# Mutations in an antibody Fv modelled against a *Moraxella cuniculi* LprI-domain protein

The target is the lysozyme inhibitor LprI N-terminal domain-containing protein of *Moraxella cuniculi*.

Target sequence: MKIYHLITATATALLLLTTAPAQANQAKFKKIERELKQCSKDARGSYVYGSCVIGAVDDYRKLMNASKRSKLKQAERACAIKAAREESNFDYDHDTYGLESLSNAGRIGAAECQLKAARRIAKQR

Starting Fv (VH and VL, each numbered sequentially): VH: QVQLVQSGAEVKKPGASVKVSCKASGYKFTWYYIHWVRQAPGQGLEWMGWIKPNDGKTNYAQKFQGRVTMTRDTSISTAYMELSRLRSDDTAVYYCARSAYFILGPEDYDLDYWGQGTLVTVSS VL: DIQMTQSPSSLSASVGDRVTITCRASQSINKYLNWYQQKPGKAPKLLIYAASNLDSGVPSRFSGSGSGTDFTLTISSLQPEDFATYYCQQGLGGIYTFGQGTKVEIK

Structure prediction before any mutation:
């Protein structure tokens, strides 16, 4: 009984640490992707489509712990820098902020880069 | 499809407060800003501010700073605007409207869907 | 705040006329200007976004142009259903301002 309780508690704790958050989040990931697909289908143009993408990133962020949110913040910055560098609008002194100077295509590209990162980070063990 | 449905007309006395609701349907409420815009009888449109429903962040027009409070309840997809210390010149139709997020670009987002408006009459 | 000045404040025109409404911003807003149509007793309706793009379902007789500080809305052949008030709007820095409106009356 004592060993069985310890094994059961250990298995439950391990299940909660390794599988329960991942399994619960899988349904939530699928929901985000369905909502993104519907939002994208209804979008009139790049402005509304971009809002769909950033909304999905925000929803993925809500499913992350502090470590994952820190990784996402770093990835979001890297995506913005990449987009700014490609358009030669990078403000190196501010290190994260050339987005105001980006074309609409550059802003969409940065947002899609951020979504790809959010998907990857949210699904990490 | 996309709808913004507002609460009904109200009559208030000077010094009171009013709280107008705006219920959203047909889209993901937390992915779009909600703005409040008012129109006094026979007058033009006056922007009051916006709320970001995702996190509750607000930005108020300077004229209304200190008198306006914008909130939301994401569980029922509803935004609220409360205007305090009402005066007779606050008599207007109050609209809610949505816009895309600003993160994707500068301040070029349109107000693509509007509520039906809520008449607030302030009279002694 | 960026002030938006519309001209004229009102106009009367006949069906079939070409109507031009102007909007001037107190500082450059690039091409990020929107136009709205409002009929009496109704909420405003988005007409044109980003200076020149027609919203879905807007008749092709409507057009917009301009960038920087000077913008125009044109109705190439005015129709009876175009009796309305028209507003320009900008949102630079997340702070929105509207022009004072232009009332179009059909003779």
């Amino acid at each position: 009984m004592k060993i069985y309780h310890l094994i059961t508690a250990t298995a439950t704790a391990l299940l909660l640490l390794t599988t329960a958050p991942a399994q619960a989040n899988q349904a939530k990931f699928k929901k985000i992707e369905r909502e993104l697909k519907q939002c994208s289908k209804d979008a009139r143009g790049s402005y509304v489509y971009g809002s769909c993408v950033i909304g999905a990133v925000d929803d993925y962020r809500k499913l992350m712990n502090a470590s994952k949110r820190s990784k996402l913040k770093q990835a979001e910055r890297a995506c913005a820098i990449k987009a700014a560098r490609e358009e030669s609008n990078f403000d190196y002194d501010h290190d994260t902020y050339g987005l105001e100077s980006l074309s609409n295509a550059g802003r969409i590209g940065a947002a899609e880069c951020q979504l790809k990162a959010a998907r990857r980070i949210a699904k990490q063990r | 499809q996309v709808q913004l449905v507002q609460s009904g007309a109200e009559v208030k006395k000077p010094g009171a407060s009013v709280k107008v609701s705006c219920k959203a349907s047909g889209y993901k409420f937390t992915w779009y800003y909600i703005h409040w815009v008012r129109q006094a009888p026979g007058q033009g449109l006056e922007w009051m501010g916006w709320i970001k429903p995702n996190d509750g962040k607000t930005n108020y027009a300077q004229k209304f700073q200190g008198r306006v409070t914008m909130t939301r309840d994401t569980s029922i997809s509803t935004a609220y605007m409360e205007l305090s210390r009402l005066r007779s010149d606050d008599t207007a139709v109050y609209y809610c409207a949505r816009s895309a997020y600003f993160i994707l670009g500068p301040e070029d987002y349109d107000l693509d869907y509007w509520g039906q408006g809520t008449l607030v009459t302030v009279s002694s | 705040d960026i002030q938006m000045t519309q001209s004229p404040s009102s106009l009367s025109a006949s069906v079939g006329d070409r109507v031009t409404i102007t909007c001037r911003a107190s500082q450059s807003i690039n091409k990020y200007l929107n136009w709205y149509q409002q009929k009496p007793g109704k909420a405003p309706k988005l007409l044109i976004y980003a200076a020149s793009n027609l919203d879905s379902g807007v008749p092709s007789r409507f057009s917009g142009s301009g960038s920087g500080t000077d913008f125009t809305l044109t109705i190439s052949s005015l129709q009876p259903e175009d009796f309305a008030t028209y507003y320009c709007q900008q949102g630079l820095g997340g702070i929105y301002t509207f022009g004072q409106g232009t009332k179009v009356e059909i003779k």

All structures and effects described here are computational predictions of the binding interface, not measurements.

## Trial 1: VH alanine 100 to isoleucine, leucine 104 to isoleucine, glycine 105 to serine

These CDR-H3 residues only graze the target: Ala100 at Tyr47 and Ser51, Leu104 at Tyr47 and Arg107, and Gly105 at Arg107. Computed binding goes down, and the starting design remains the parent. The variant has no reliable pose. Branched side chains or the loss of a flexible glycine may distort the loop, but their effects cannot be separated.

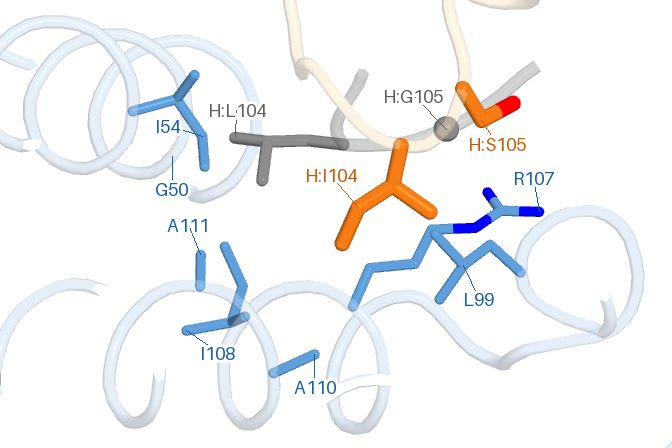
VH Ile104 and Ser105, overlaid on the parent pose near target Leu99, Arg107 and Ala110, with old side chains gray, new ones orange and target residues blue. Throughout, dashed lines are the polar contacts of just the one model drawn; the discussion ignores those that don't recur across predictions.

## Trial 2: VH lysine 28 to aspartate, tyrosine 101 to tryptophan, tyrosine 109 to arginine

VH Lys28, in CDR-H1, lies near target Lys31 and forms salt bridges with target Glu35 and Asp59. In CDR-H3, the Tyr101 backbone hydrogen-bonds to target Ser51, while Tyr109 has no stable contact. The mutations bring computed binding down and are discarded. No dependable pose emerges. Placing aspartate beside acidic target residues is one plausible cause.

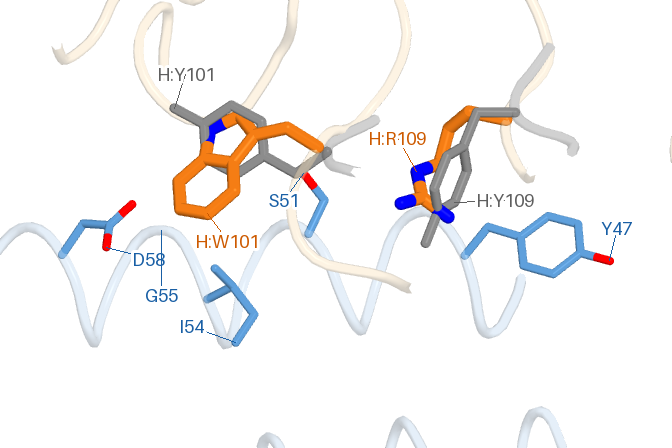
VH Trp101 and Arg109, overlaid on the parent pose with target Tyr47, Ser51 and Ile54.

## Trial 3: VH tryptophan 31 to leucine, tyrosine 32 to aspartate, leucine 104 to lysine

VH Trp31, in CDR-H1, lies against target Glu35, Leu36, Cys39, Cys52, Gly55, Ala56 and Asp59, and hydrogen-bonds with Ser51, Gly55 and Asp59. VH Tyr32 rests on target Cys39 and Val48, and VH Leu104 skims target Tyr47 and Arg107. Computed binding goes down, so the parent stays. The pose is uncertain, but replacing both rings probably strips the cover from a largely nonpolar helical surface.

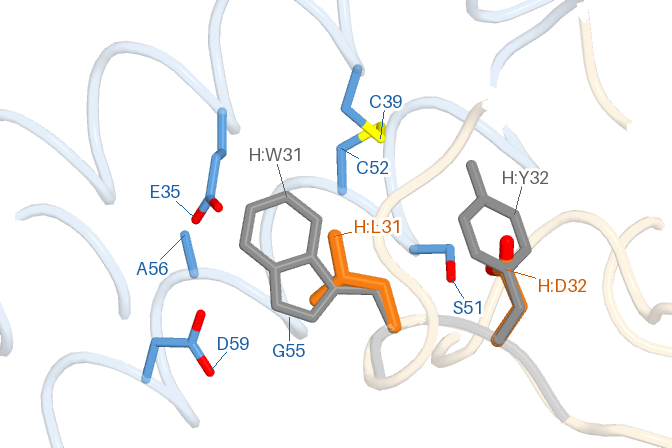
VH Leu31 and Asp32, overlaid on the parent pose with target Cys39, Cys52 and Asp59.

## Trial 4: VH aspartate 110 to proline

Asp110, in CDR-H3, forms a salt bridge with target Arg44. With proline, computed binding goes up, and this variant becomes the parent. VH Pro110 packs against target Tyr47. VH Leu104 now meets target Ala110 and VH Tyr113 meets target Arg44, while VH Lys28 loses its bridge to target Asp59. Proline suits an aromatic face and may stiffen the loop, apparently outweighing the lost charge pairs.

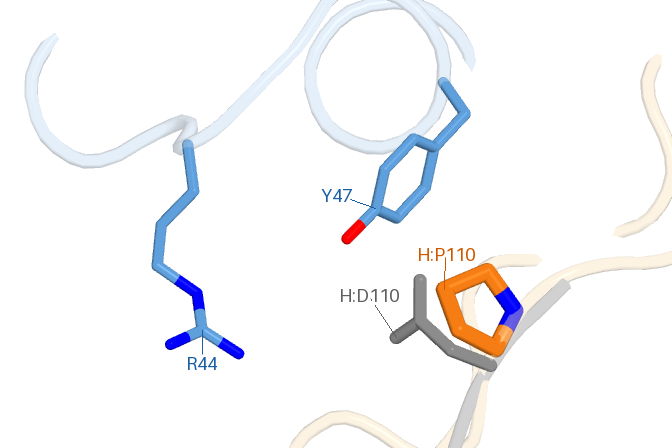
VH aspartate 110 to proline, with target Arg44 and Tyr47.

## Trial 5: VH aspartate 112 to tyrosine

Asp112, at the base of CDR-H3, hydrogen-bonds through its backbone to target Arg44. Computed binding goes down sharply, and the mutation is dropped. The variant cannot be placed with confidence. Tyrosine may crowd this spot, and it removes a negative charge beside the arginine.

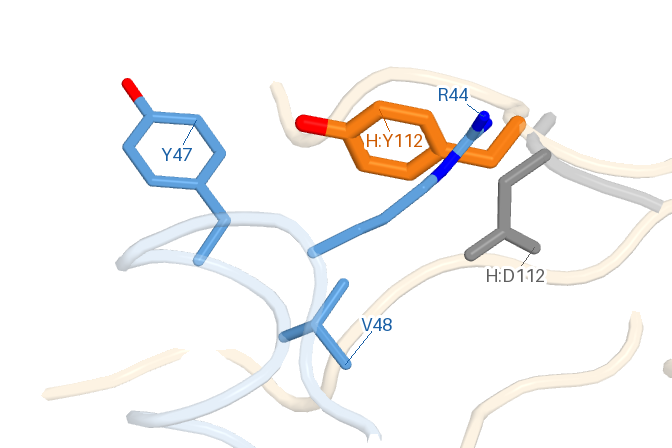
VH aspartate 112 to tyrosine, with target Arg44, Tyr47 and Val48.

## Trial 6: VH leucine 104 to valine

In the parent, Leu104 packs against target Leu99 and Ala110. Valine leaves computed binding about level and is not adopted. It merely brushes target Arg107, suggesting that the leucine's packing contributes little.

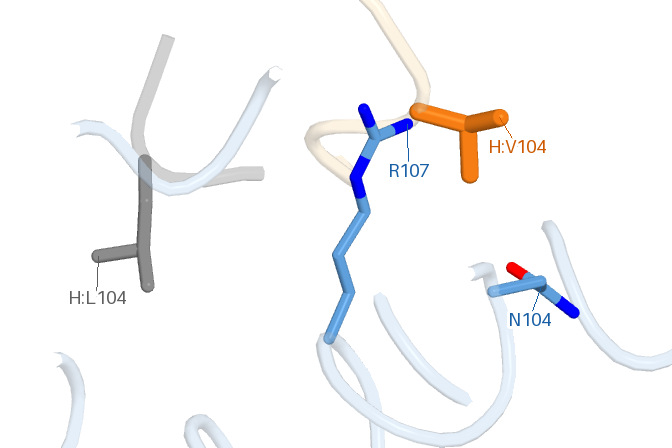
VH leucine 104 to valine, with target Asn104 and Arg107 and the parent overlaid on the new pose.

## Trial 7: VH isoleucine 103 to threonine

Ile103, in CDR-H3, sits against target Gly50, Ile54 and Arg107. Computed binding hardly moves, and the parent keeps isoleucine. Threonine only grazes target Ile54, but VH Phe102 settles onto target Gly50 and Ile54, and VH Tyr101 hydrogen-bonds to target Asp58. These neighbors may compensate for the smaller, more polar residue.

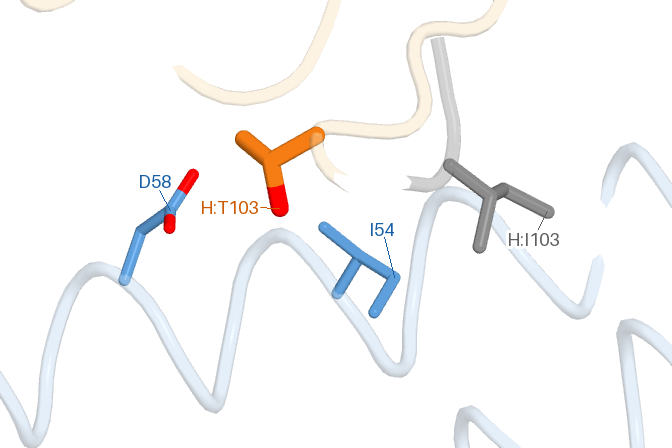
VH isoleucine 103 to threonine, with target Ile54 and Asp58 and the parent overlaid on the new pose.

## Trial 8: VH threonine 30 to asparagine

Thr30, in CDR-H1, has no lasting contact with the target. Asparagine sends computed binding down and is rejected. It makes glancing contact with target Lys62, and VH Leu104 leaves target Ala110. These small changes do not clearly explain the loss.

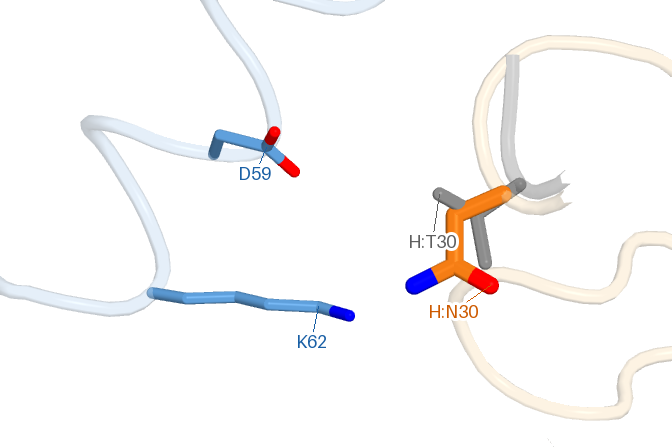
VH threonine 30 to asparagine, with target Asp59 and Lys62.

## Trial 9: VH proline 110 to leucine

Pro110 rests on target Tyr47. Computed binding goes down with leucine, so proline stays. Leucine still touches that ring, and target Arg107 gains packing from VH Phe102 and a salt bridge from VH Asp108. However, VH Trp31 loses its hydrogen bond to target Ser51, VH Leu104 leaves target Ala110, and VH Tyr109 leaves target Tyr47. Since proline outperforms both aspartate and leucine, its backbone constraint probably matters beyond nonpolar contact.

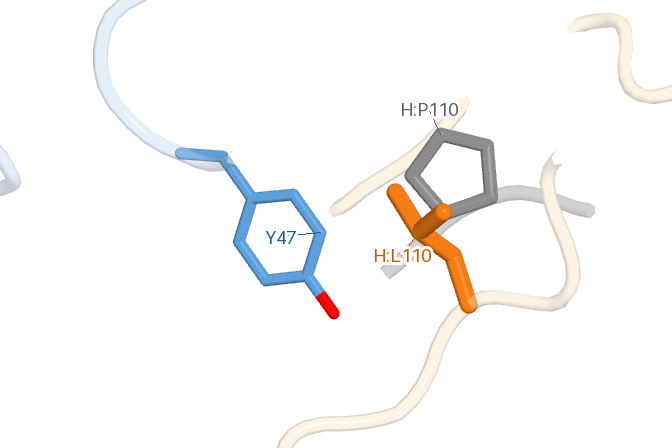
VH proline 110 to leucine, with target Tyr47.

## Trial 10: VH tryptophan 31 to tyrosine, tyrosine 32 to asparagine, lysine 52 to arginine

Trp31 spans the target surface around Cys39, Cys52 and Asp59, and Tyr32 touches target Cys39 and Val48. Lys52, in CDR-H2, just reaches target Asp58. Computed binding goes down steeply, leaving the parent in place. No credible pose is found. Tyrosine may not reproduce the indole's breadth and hydrogen bonding, though the other mutations could also contribute.

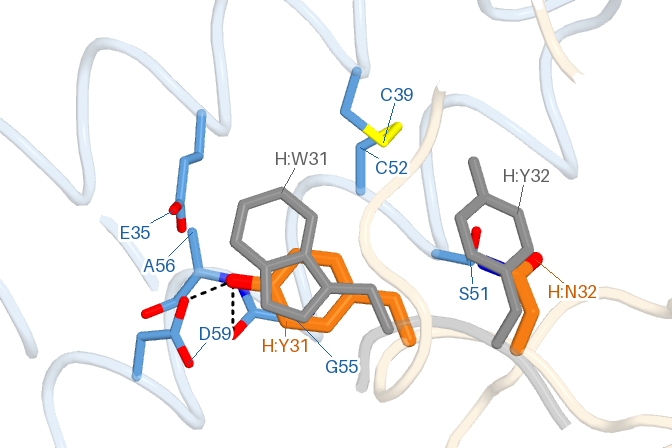
VH tryptophan 31 to tyrosine and tyrosine 32 to asparagine, with target Cys39, Cys52 and Asp59.

## Trial 11: VH tryptophan 31 to lysine, tyrosine 32 to tryptophan, tyrosine 113 to leucine

Trp31 and Tyr32 cover the patch around target Cys39, while Tyr113, in CDR-H3, leans on target Arg44. Here computed binding goes far down, and none of the mutations is kept. The pose is unresolved. A tryptophan one position along seemingly cannot stand in for VH Trp31, although the triple mutation prevents firm attribution.

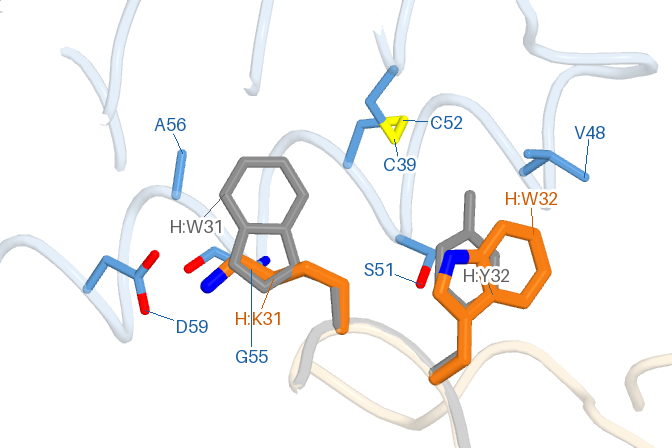
VH Lys31 and Trp32, overlaid on the parent pose with target Cys39, Val48 and Asp59.

## Trial 12: VL tyrosine 32 to leucine

VL Tyr32, in CDR-L1, lightly touches target Leu102. Computed binding is essentially unchanged, and the parent is retained. Leucine makes no persistent contact, consistent with a peripheral position.

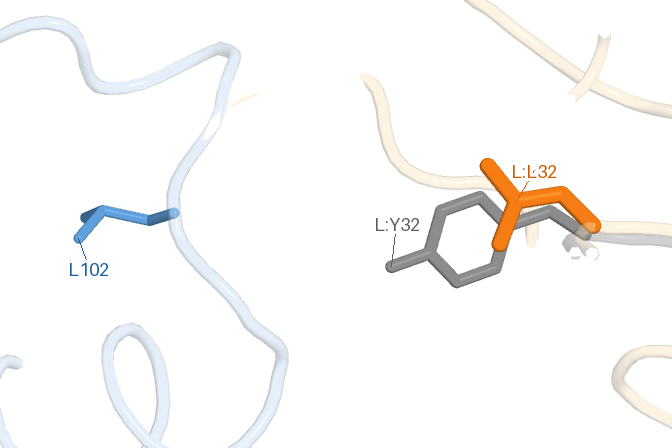
VL tyrosine 32 to leucine, with target Leu102.

## Trial 13: VH lysine 57 to aspartate, tyrosine 101 to leucine, phenylalanine 102 to lysine

Neither Lys57 in CDR-H2 nor Phe102 in CDR-H3 contacts the target consistently. Tyr101 packs against target Ile54 and bonds through its backbone to target Ser51. Computed binding goes up substantially, and all three mutations enter the parent.

VH Leu101 preserves both interactions, so a ring appears unnecessary there. VH Asp57 stays clear of the target, VH Lys102 grazes target Ile54, and VH Leu104 loses target Ala110. These contacts do not account for the gain, and no single mutation can be credited.

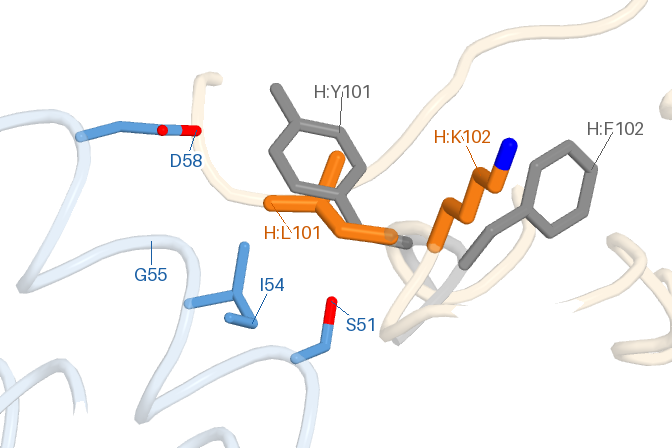
VH tyrosine 101 to leucine and phenylalanine 102 to lysine, with target Ser51, Ile54 and Asp58.

## Trial 14: VH leucine 104 to methionine

Leu104 now packs against target Ala80. Computed binding holds about steady with methionine, which is not carried forward. The longer side chain touches target Ala80, Leu102, Arg107 and Ala110. As with valine, the extent of packing here seems to matter little.

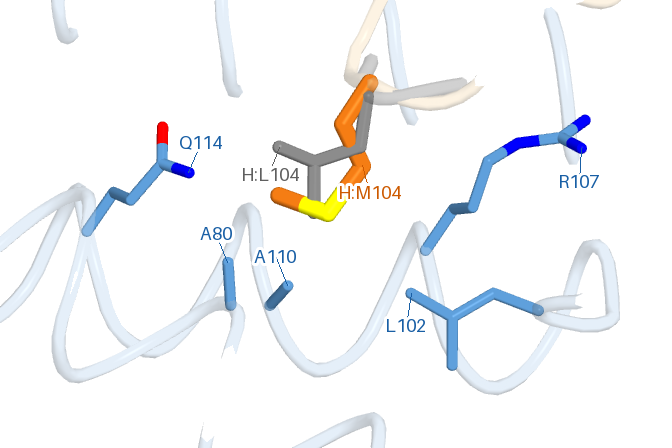
VH leucine 104 to methionine, with target Ala80, Leu102, Arg107 and Ala110.

## Trial 15: VH tyrosine 32 to phenylalanine

In this parent, VH Tyr32 contacts target Val48 and Ser51. Removing its hydroxyl makes computed binding go up, and the mutation is kept. Phenylalanine retains both contacts and also reaches target Cys39. A wholly nonpolar ring probably fits better against the valine and cysteine.

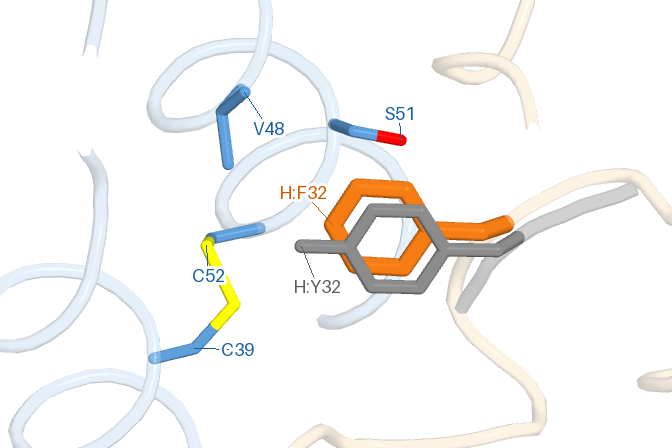
VH tyrosine 32 to phenylalanine, with target Cys39, Val48, Ser51 and Cys52.

## The final design

The best design carries VH Phe32, Asp57, Leu101, Lys102 and Pro110, with VL unchanged. Its interface is confidently predicted, and its computed binding is far above that of the start.

Final Fv: VH: QVQLVQSGAEVKKPGASVKVSCKASGYKFTWFYIHWVRQAPGQGLEWMGWIKPNDGDTNYAQKFQGRVTMTRDTSISTAYMELSRLRSDDTAVYYCARSALKILGPEDYPLDYWGQGTLVTVSS VL: DIQMTQSPSSLSASVGDRVTITCRASQSINKYLNWYQQKPGKAPKLLIYAASNLDSGVPSRFSGSGSGTDFTLTISSLQPEDFATYYCQQGLGGIYTFGQGTKVEIK

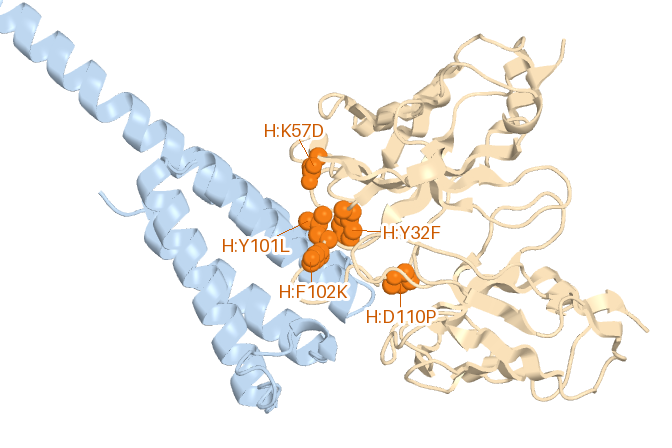
The final complex, with the target pale blue, the Fv pale orange and the mutated side chains as orange spheres.

## What the predictions favor against this target

The predictions favor aromatic cover for the helical patch around target Cys39, Val48 and Cys52: tryptophan at VH 31 and phenylalanine at VH 32. Every variant replacing VH Trp31 loses computed binding, though always alongside other mutations. Nearby, VH Lys28 and Lys52 pair with target Glu35 and Asp58, and VH Leu101 contacts target Ser51 and Ile54.

Target Tyr47 is met by VH Ala100, Tyr109 and Pro110 and by VL Tyr49, with proline preferred at VH 110. Target Arg44 is held by VH Asp112, VH Tyr113 and VL Asp55. VH Asp57, Leu101 and Lys102 are favored as a set, whereas VH 103, VH 104 and VL 32 tolerate the single substitutions tried.

The predictions argue against tyrosine at VH 112, leucine at VH 110 and asparagine at VH 30, and less certainly against an acid at VH 28 or small polar residues at VH 32. Extra contacts alone do not reliably raise computed binding.